Mutating a nanobody against a bacteriocin immunity protein

The target was a bacteriocin immunity protein from Companilactobacillus.

Target sequence: MNEVISSVNTLLGEFNSTFSDSAIEMEIKKKISKAYISINKLESTKEKYNEIPHALIPLDDFLMQAAVSKKYHFSPEQDRIIKEYKHAYSKSHSGSLGAVLNAAALFHP

Starting nanobody, numbered sequentially along the chain: QVQLVESGGGLVQPGRSLRLSCAASGYDISSKSMAWYRQAPGKQRELVASIYQLGFIEYADSVKGRFTISRDNGKNTVYLQMNSLKPEDTAVYYCNVLGDKYWGQGTQVTVSS

The two are predicted to dock like this:
């Protein structure tokens, strides 16, 4: 549990640092911030771990819509980070969230 | 010994500003998420502002646009800049490591004409 939480936190921070100040990038950074805070405001490791799927869904929905609408083109580094945090979570939380995260990856081969 | 020392409180008139400081010793705040809380007499302690380890910041709705949290890792200190102070901001202000049980002693802020 701690390793997954640490990996997700590190990857969200790295992801955030790849964006600049355009309107769409500022909205992406806001979604990253909300996801990070939702996880890390909780007290226990178990609570944080269980929150990860709920925290990531709004972010991943926005990223998918931005990619599908071609409002933003993710860099190779951004695509790597997205794949890595999805892998870090989906390996430990198989099922419906894994399907959502995998669908988003199909937009960024 | 781990210690957090709040300072910068006082008696001020409405509309004025104060800057609170939270100096940490015994550990490095750069690896911690830090927060300011406040408690008015007869009320529950409430979160005012948080600055997370990776720099993400959250404010209570009641202070957004008036208060600013920041930190100086070189001085191992967290700050709360409080502008446009109102009587309802009157409280003891506490600094804490978010998710830790350690509490500073607090600093009194009183906003009164």
């Amino acid at each position: 549990m701690n390793e997954v939480i640490s990996s997700v936190n590190t990857l969200l921070g790295e992801f955030n640092s790849t964006f600049s100040d355009s309107a769409i990038e500022m909205e992406i950074k806001k979604k990253i911030s909300k996801a990070y805070i939702s996880i890390n405001k909780l007290e226990s490791t178990k609570e944080k771990y269980n929150e990860i799927p709920h925290a990531l869904i709004p972010l991943d929905d926005f990223l998918m819509q931005a990619a599908v609408s071609k409002k933003y083109h993710f860099s190779p580094e951004q695509d790597r980070i997205i794949k890595e945090y999805k892998h870090a979570y989906s390996k430990s939380h198989s099922g419906s969230l894994g399907a959502v995260l995998n669908a988003a990856a199909l937009f960024h081969p | 010994q781990v210690q957090l020392v709040e300072s910068g409180g006082g008696l001020v008139q409405p509309g004025r500003s104060l800057r609170l400081s939270c100096a940490a010793s015994g550990y490095d705040i750069s690896s911690k998420s830090m927060a300011w809380y406040r408690q008015a007499p007869g009320k529950q302690r409430e979160l005012v502002a948080s600055i997370y380890q990776l720099g993400f910041i959250e404010y209570a709705d009641s202070v957004k646009g008036r208060f600013t949290i920041s930190r100086d890792n070189g001085k191992n200190t967290v700050y709360l800049q409080m502008n446009s102070l109102k009587p309802e901001d009157t409280a003891v202000y506490y600094c804490n490591v978010l998710g830790d049980k350690y509490w500073g002693q607090g600093t009194q802020v009183t906003v009164s004409s």

Nothing here was measured; structures and binding effects alike were computational predictions.

1. We began with Y52I in the binder's CDR2 loop, where tyrosine rested against target Y36, I37 and N40. For this variant, the predicted strength of binding shrank, and the starting design remained our baseline. No reliable pose emerged; isoleucine probably could not cover the ring's footprint.

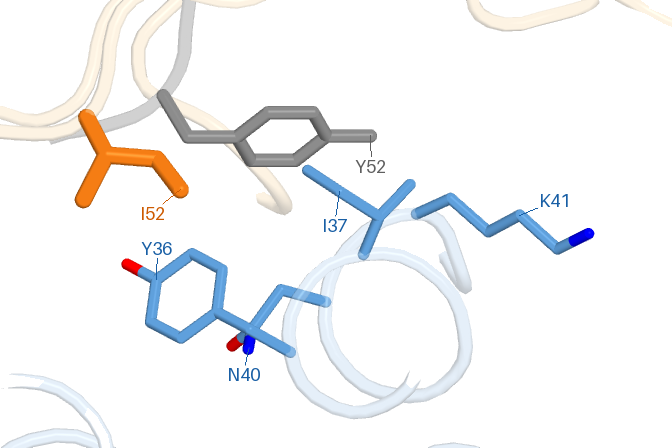
Y52I near target Y36, I37, N40 and K41, with the old side chain gray, the new orange and target residues blue. These views use one predicted model apiece and draw its polar contacts as dashes; the discussion ignores those that don't recur across predictions.

2. Y52T came with F56L, which replaced a second CDR2 ring, lying against target N16, I32, S33, Y36 and I37. Computed affinity decreased relative to the baseline. The binder's placement was uncertain, perhaps through lost aromatic packing, though neither mutation could be singled out.

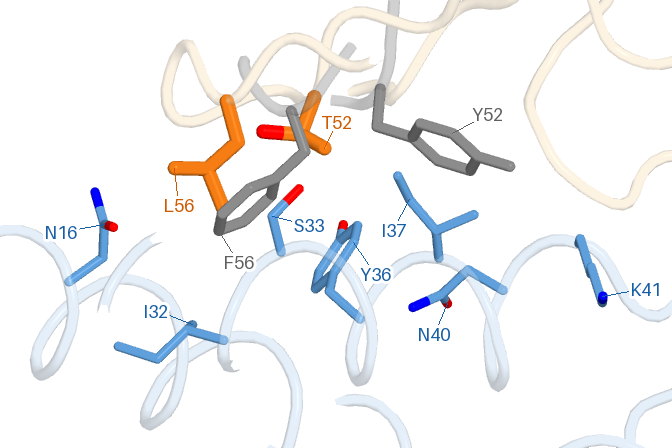
Y52T and F56L beside target N16, Y36, I37 and N40.

3. Q53F changed a CDR2 glutamine that only grazed target Y36. Predicted affinity went down. The model gave no dependable pose, and the glutamine's faint contact did not explain the loss.

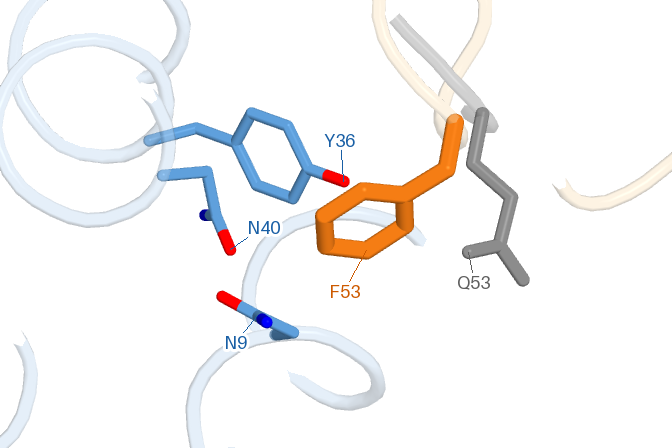
Q53F, laid onto the earlier pose, near target N9, Y36 and N40.

4. G99H took us to CDR3, where glycine scarcely reached target E43. Upon this mutation, the complex was predicted to form far more readily, and the design became the baseline. Histidine hydrogen-bonded to the backbone of target K41 and leaned on E43, apparently adding an anchor where a target helix gave way to a loop.

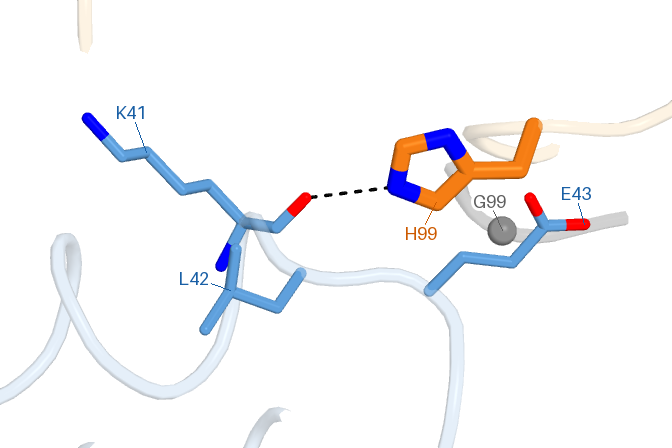
G99H beside target K41, L42 and E43.

5. L54R and F56L altered a CDR2 leucine touching target N9 and Y36, and the phenylalanine that also met Y36. The computed verdict was a greatly impaired binder. No convincing pose was found. Adding charge or removing the ring could each have disturbed the nonpolar packing around that tyrosine.

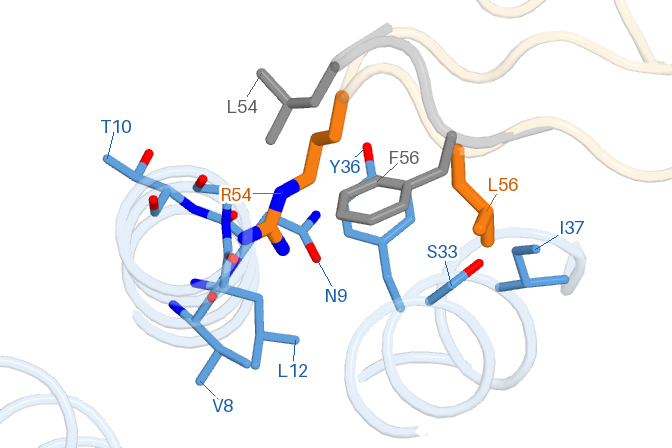
L54R and F56L, laid onto the earlier pose, near target N9, S33, Y36 and I37.

6. F56Y added just a hydroxyl to the ring nestled among target N16, I32, S33, Y36 and I37. Through this mutation, expected affinity fell sharply. The pose became uncertain, suggesting that the site lacked room or a hydrogen-bond partner for the hydroxyl.

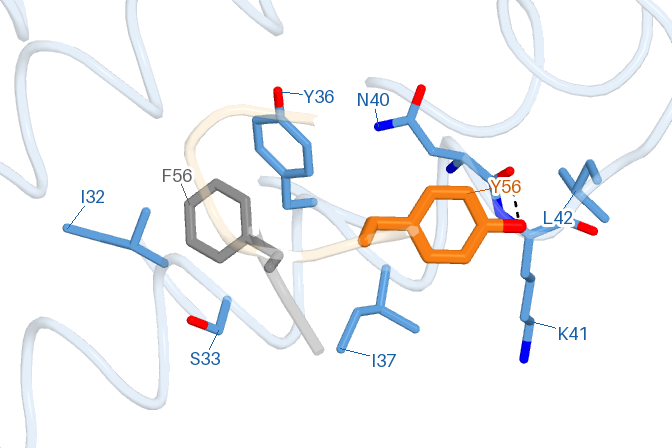
F56Y with target I32, S33, Y36 and I37.

7. The next design combined F56Y, E58L and H99N. Binder F56 and E58 both touched target I37, while H99 held the backbone of target K41. Predicted binding strength shrank greatly, leaving no trustworthy pose. F56Y alone had done likewise, so we learned little about its companions.

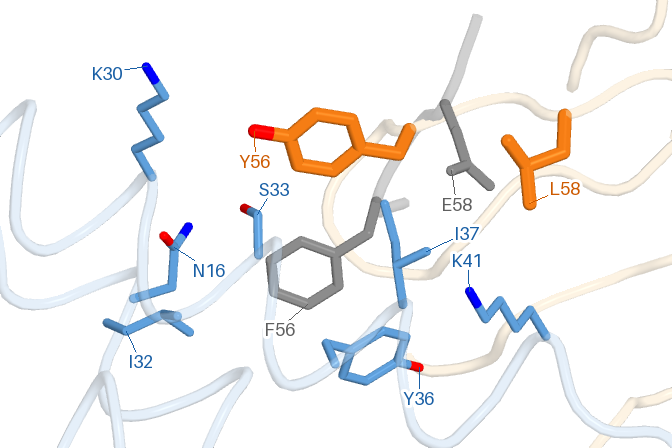
F56Y and E58L near target N16, S33, Y36, I37 and K41.

8. Y52F and F56D changed both binder rings resting on target Y36 and I37. Modelled affinity decreased steeply relative to the baseline. The binder adopted a different pose, with F52 against target K30, S33, K34 and I37, and D56 in a salt bridge with target K30. That charge pair apparently could not replace the original packing.

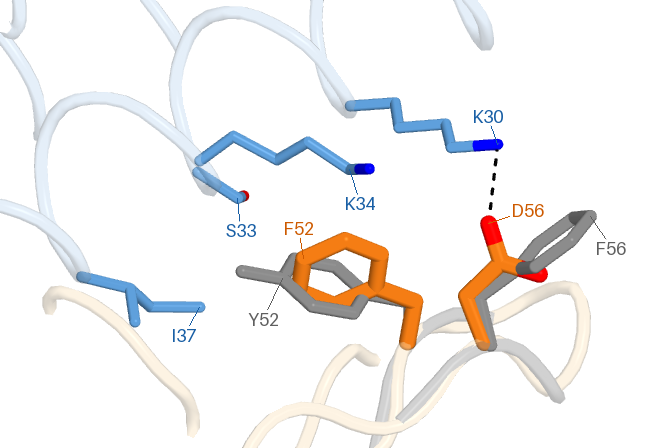
Y52F and F56D, with the old binder laid onto the new pose, near target K30, S33, K34 and I37.

9. Q53R replaced the glutamine that brushed target Y36. Predicted affinity stayed about the same, and the baseline was kept. Arginine also only brushed Y36, so this peripheral position seemed to tolerate a flexible, charged side chain. Binder H99 picked up a contact with target L42, without evident benefit.

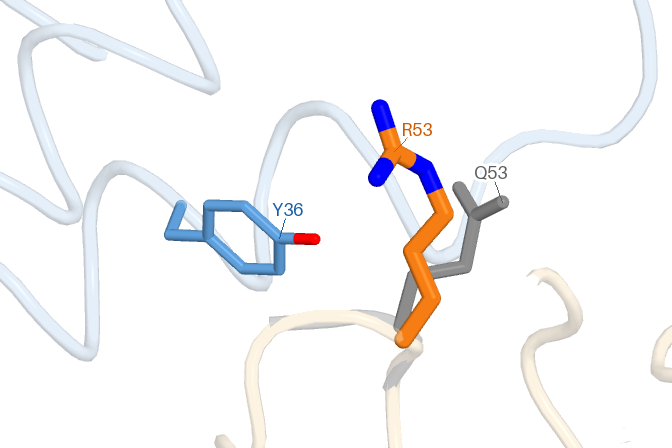
Q53R beside target Y36.

10. F56Y was joined by L98R and H99R in CDR3. Binder F56 lay against the target helix bearing Y36, L98 skimmed target N40 and K41, and H99 engaged target K41 and E43. Upon these mutations, the complex was expected to form far less readily. No pose was credible, and F56Y could have masked whatever the arginines did.

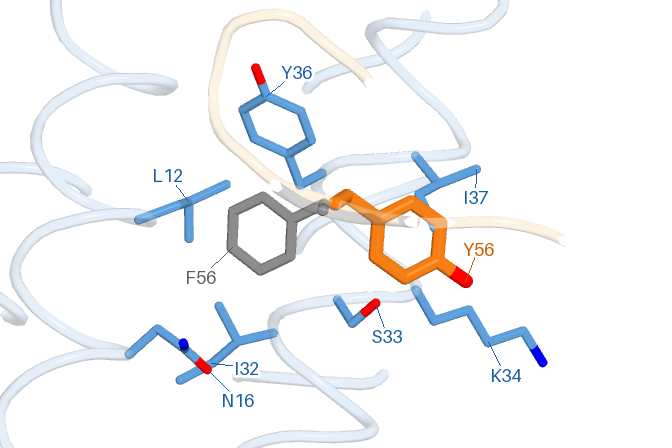
F56Y, laid onto the earlier pose, among target N16, I32, S33, Y36 and I37.

11. F56I and H99R replaced the ring beside target Y36 and the histidine bonded to target K41. The predicted verdict was a severely impaired binder, with no well-defined placement. Both loops may have lost their hold, but their contributions could not be separated.

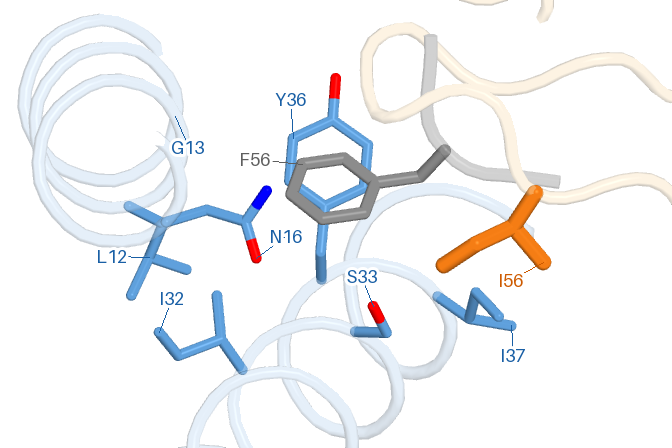
F56I among target N16, I32, S33, Y36 and I37.

12. Q53R returned with E58D; the glutamine had grazed target Y36, and the glutamate had rested on target I37. Through this pair, computed affinity rose, and both mutations were carried forward. Those contacts persisted, and binder H99 again reached target L42. Since Q53R alone had been neutral, the shorter aspartate probably mattered, by itself or with arginine, although the contacts did not show why.

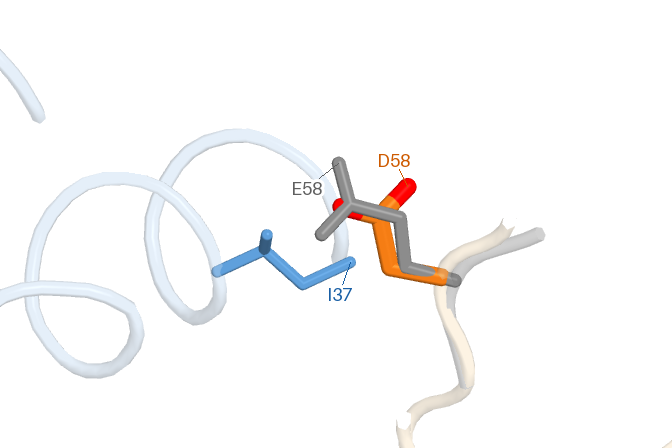
E58D beside target I37.

13. F56V replaced the ring that now touched target G13, N16, I32, S33 and Y36. For this variant, modelled binding strength shrank drastically. The binder could not be placed reliably. Valine was still hydrophobic, so the site probably also required phenylalanine's size and flat shape.

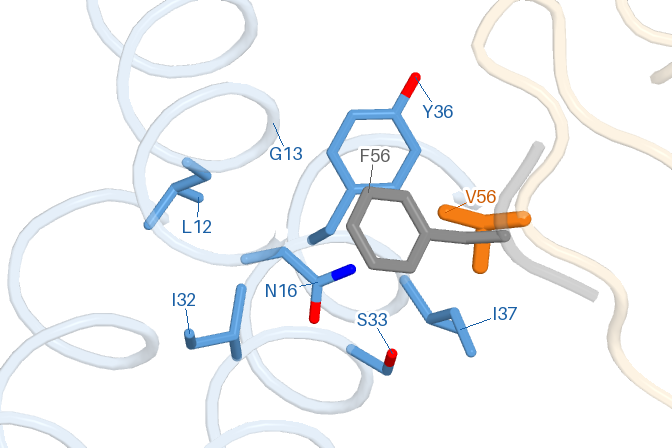
F56V among target G13, N16, I32, S33 and Y36.

14. L54F, G55D and I57T came together in CDR2. The leucine touched target N9 and Y36, the glycine had no lasting contact, and the isoleucine skimmed target I37. Predicted affinity increased, making this design the baseline. Binder F54 lay against target T10, G13 and Y36, while D55 stayed free, T57 remained marginal and H99 lost target L42. The ring plausibly filled space over G13, which has no side chain, but no design isolated its effect.

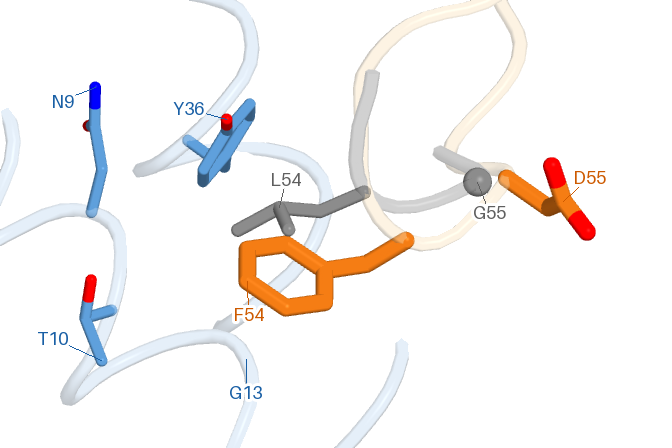
L54F and G55D near target N9, T10, G13 and Y36.

15. R53H, F56Y and H99F changed the arginine grazing target T10 and Y36, the ring on target N16, S33, Y36 and I37, and the histidine at target K41. Predicted affinity went far down, and the pose was unresolved. Phenylalanine could not supply histidine's side-chain hydrogen bond, though F56Y might have sufficed to cause the loss.

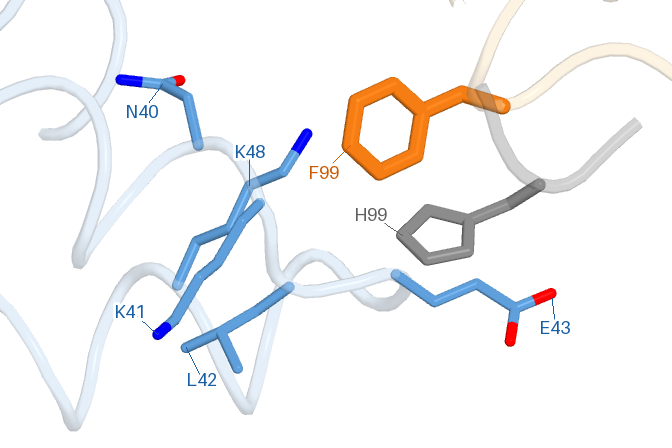
H99F, laid onto the earlier pose, near target K41, L42 and E43.

16. H99G and D100G removed two CDR3 side chains: the histidine engaging target K41 and E43, and an aspartate with no persistent target partner. Upon this change, the complex was predicted to form less readily. Neither glycine held a stable contact. Losing histidine was the likely cause, mirroring design 4, though added loop flexibility may have contributed.

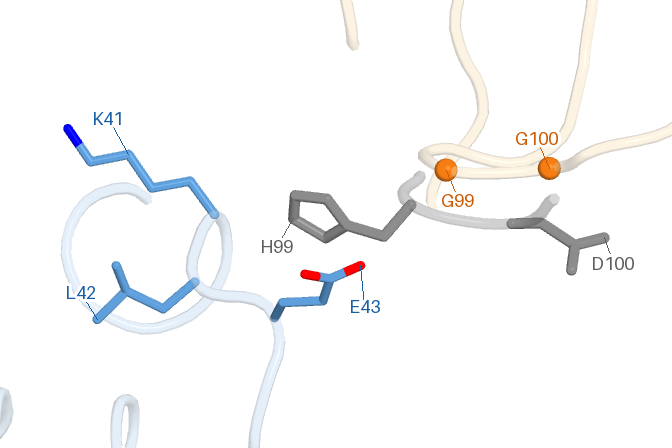
H99G and D100G near target K41, L42 and E43.

17. R53Y replaced the arginine lightly touching target T10 and Y36. The computed verdict was an impaired binder. Tyrosine only grazed Y36, a difference that explained little. Together with Q53F, it suggested that aromatic rings suited this position less than flexible polar chains.

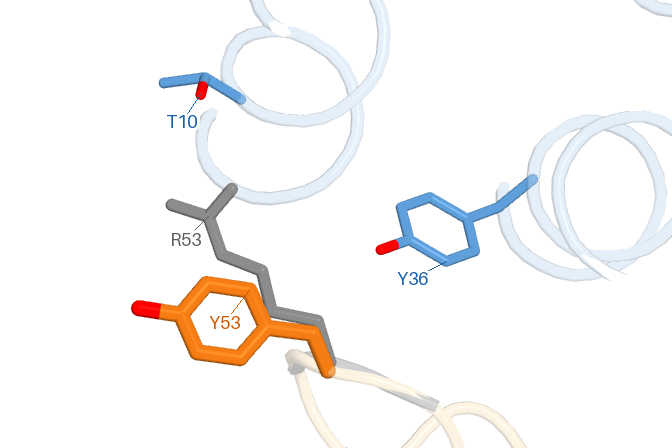
R53Y beside target T10 and Y36.

18. Y52L, F56L and D58V altered three binder residues converging on target I37, with both rings also meeting target Y36. Through these mutations, expected affinity fell heavily. No reliable pose remained, perhaps because aliphatic side chains could not reproduce the rings' broad surfaces.

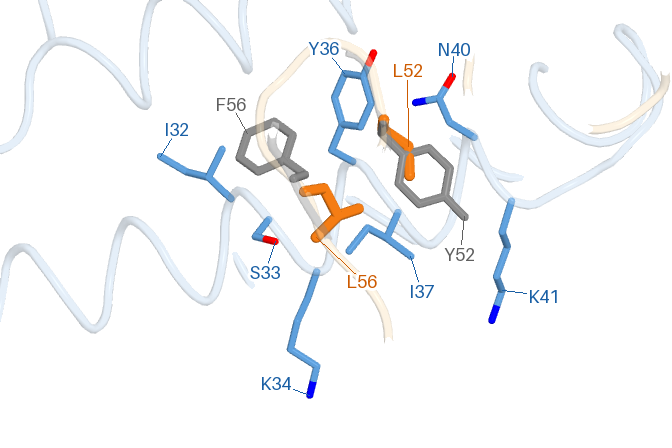
Y52L and F56L, laid onto the earlier pose, near target S33, Y36, I37 and N40.

The best overall was design 14, carrying Q53R, L54F, G55D, I57T, E58D and G99H, with predicted binding far stronger than at the start.

Its sequence was: QVQLVESGGGLVQPGRSLRLSCAASGYDISSKSMAWYRQAPGKQRELVASIYRFDFTDYADSVKGRFTISRDNGKNTVYLQMNSLKPEDTAVYYCNVLHDKYWGQGTQVTVSS

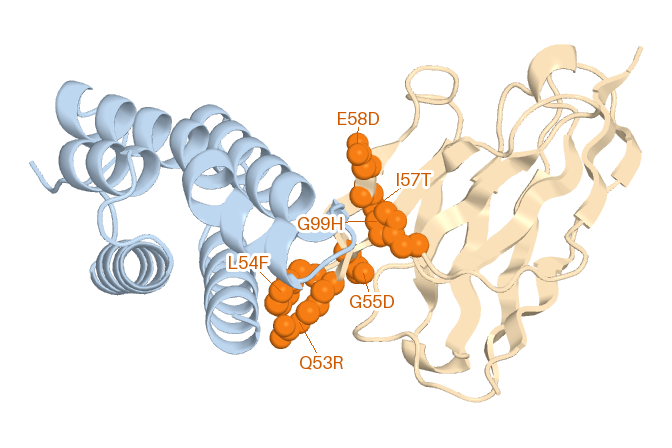
The whole final complex, with the target pale blue, the binder pale orange and side chains that differ from the start as orange spheres.

So what did this target want? In the confidently modelled final interface, the predictions favored aromatic CDR2 side chains against the target's helices: Y52 on target Y36, I37, N40 and K41, F56 on target N16, S33, Y36 and I37, and, less certainly in its contribution, F54 over target T10, G13 and Y36. They also favored histidine at binder position 99, bonded to the backbone of target K41, and aspartate at 58 beside target I37, at least with arginine at 53.

The predictions argued against trading binder Y52 for an aliphatic residue, putting phenylalanine or tyrosine at 53, or removing H99. Above all, they favored keeping binder F56: every design that changed it fared worse, even when the only difference was a hydroxyl.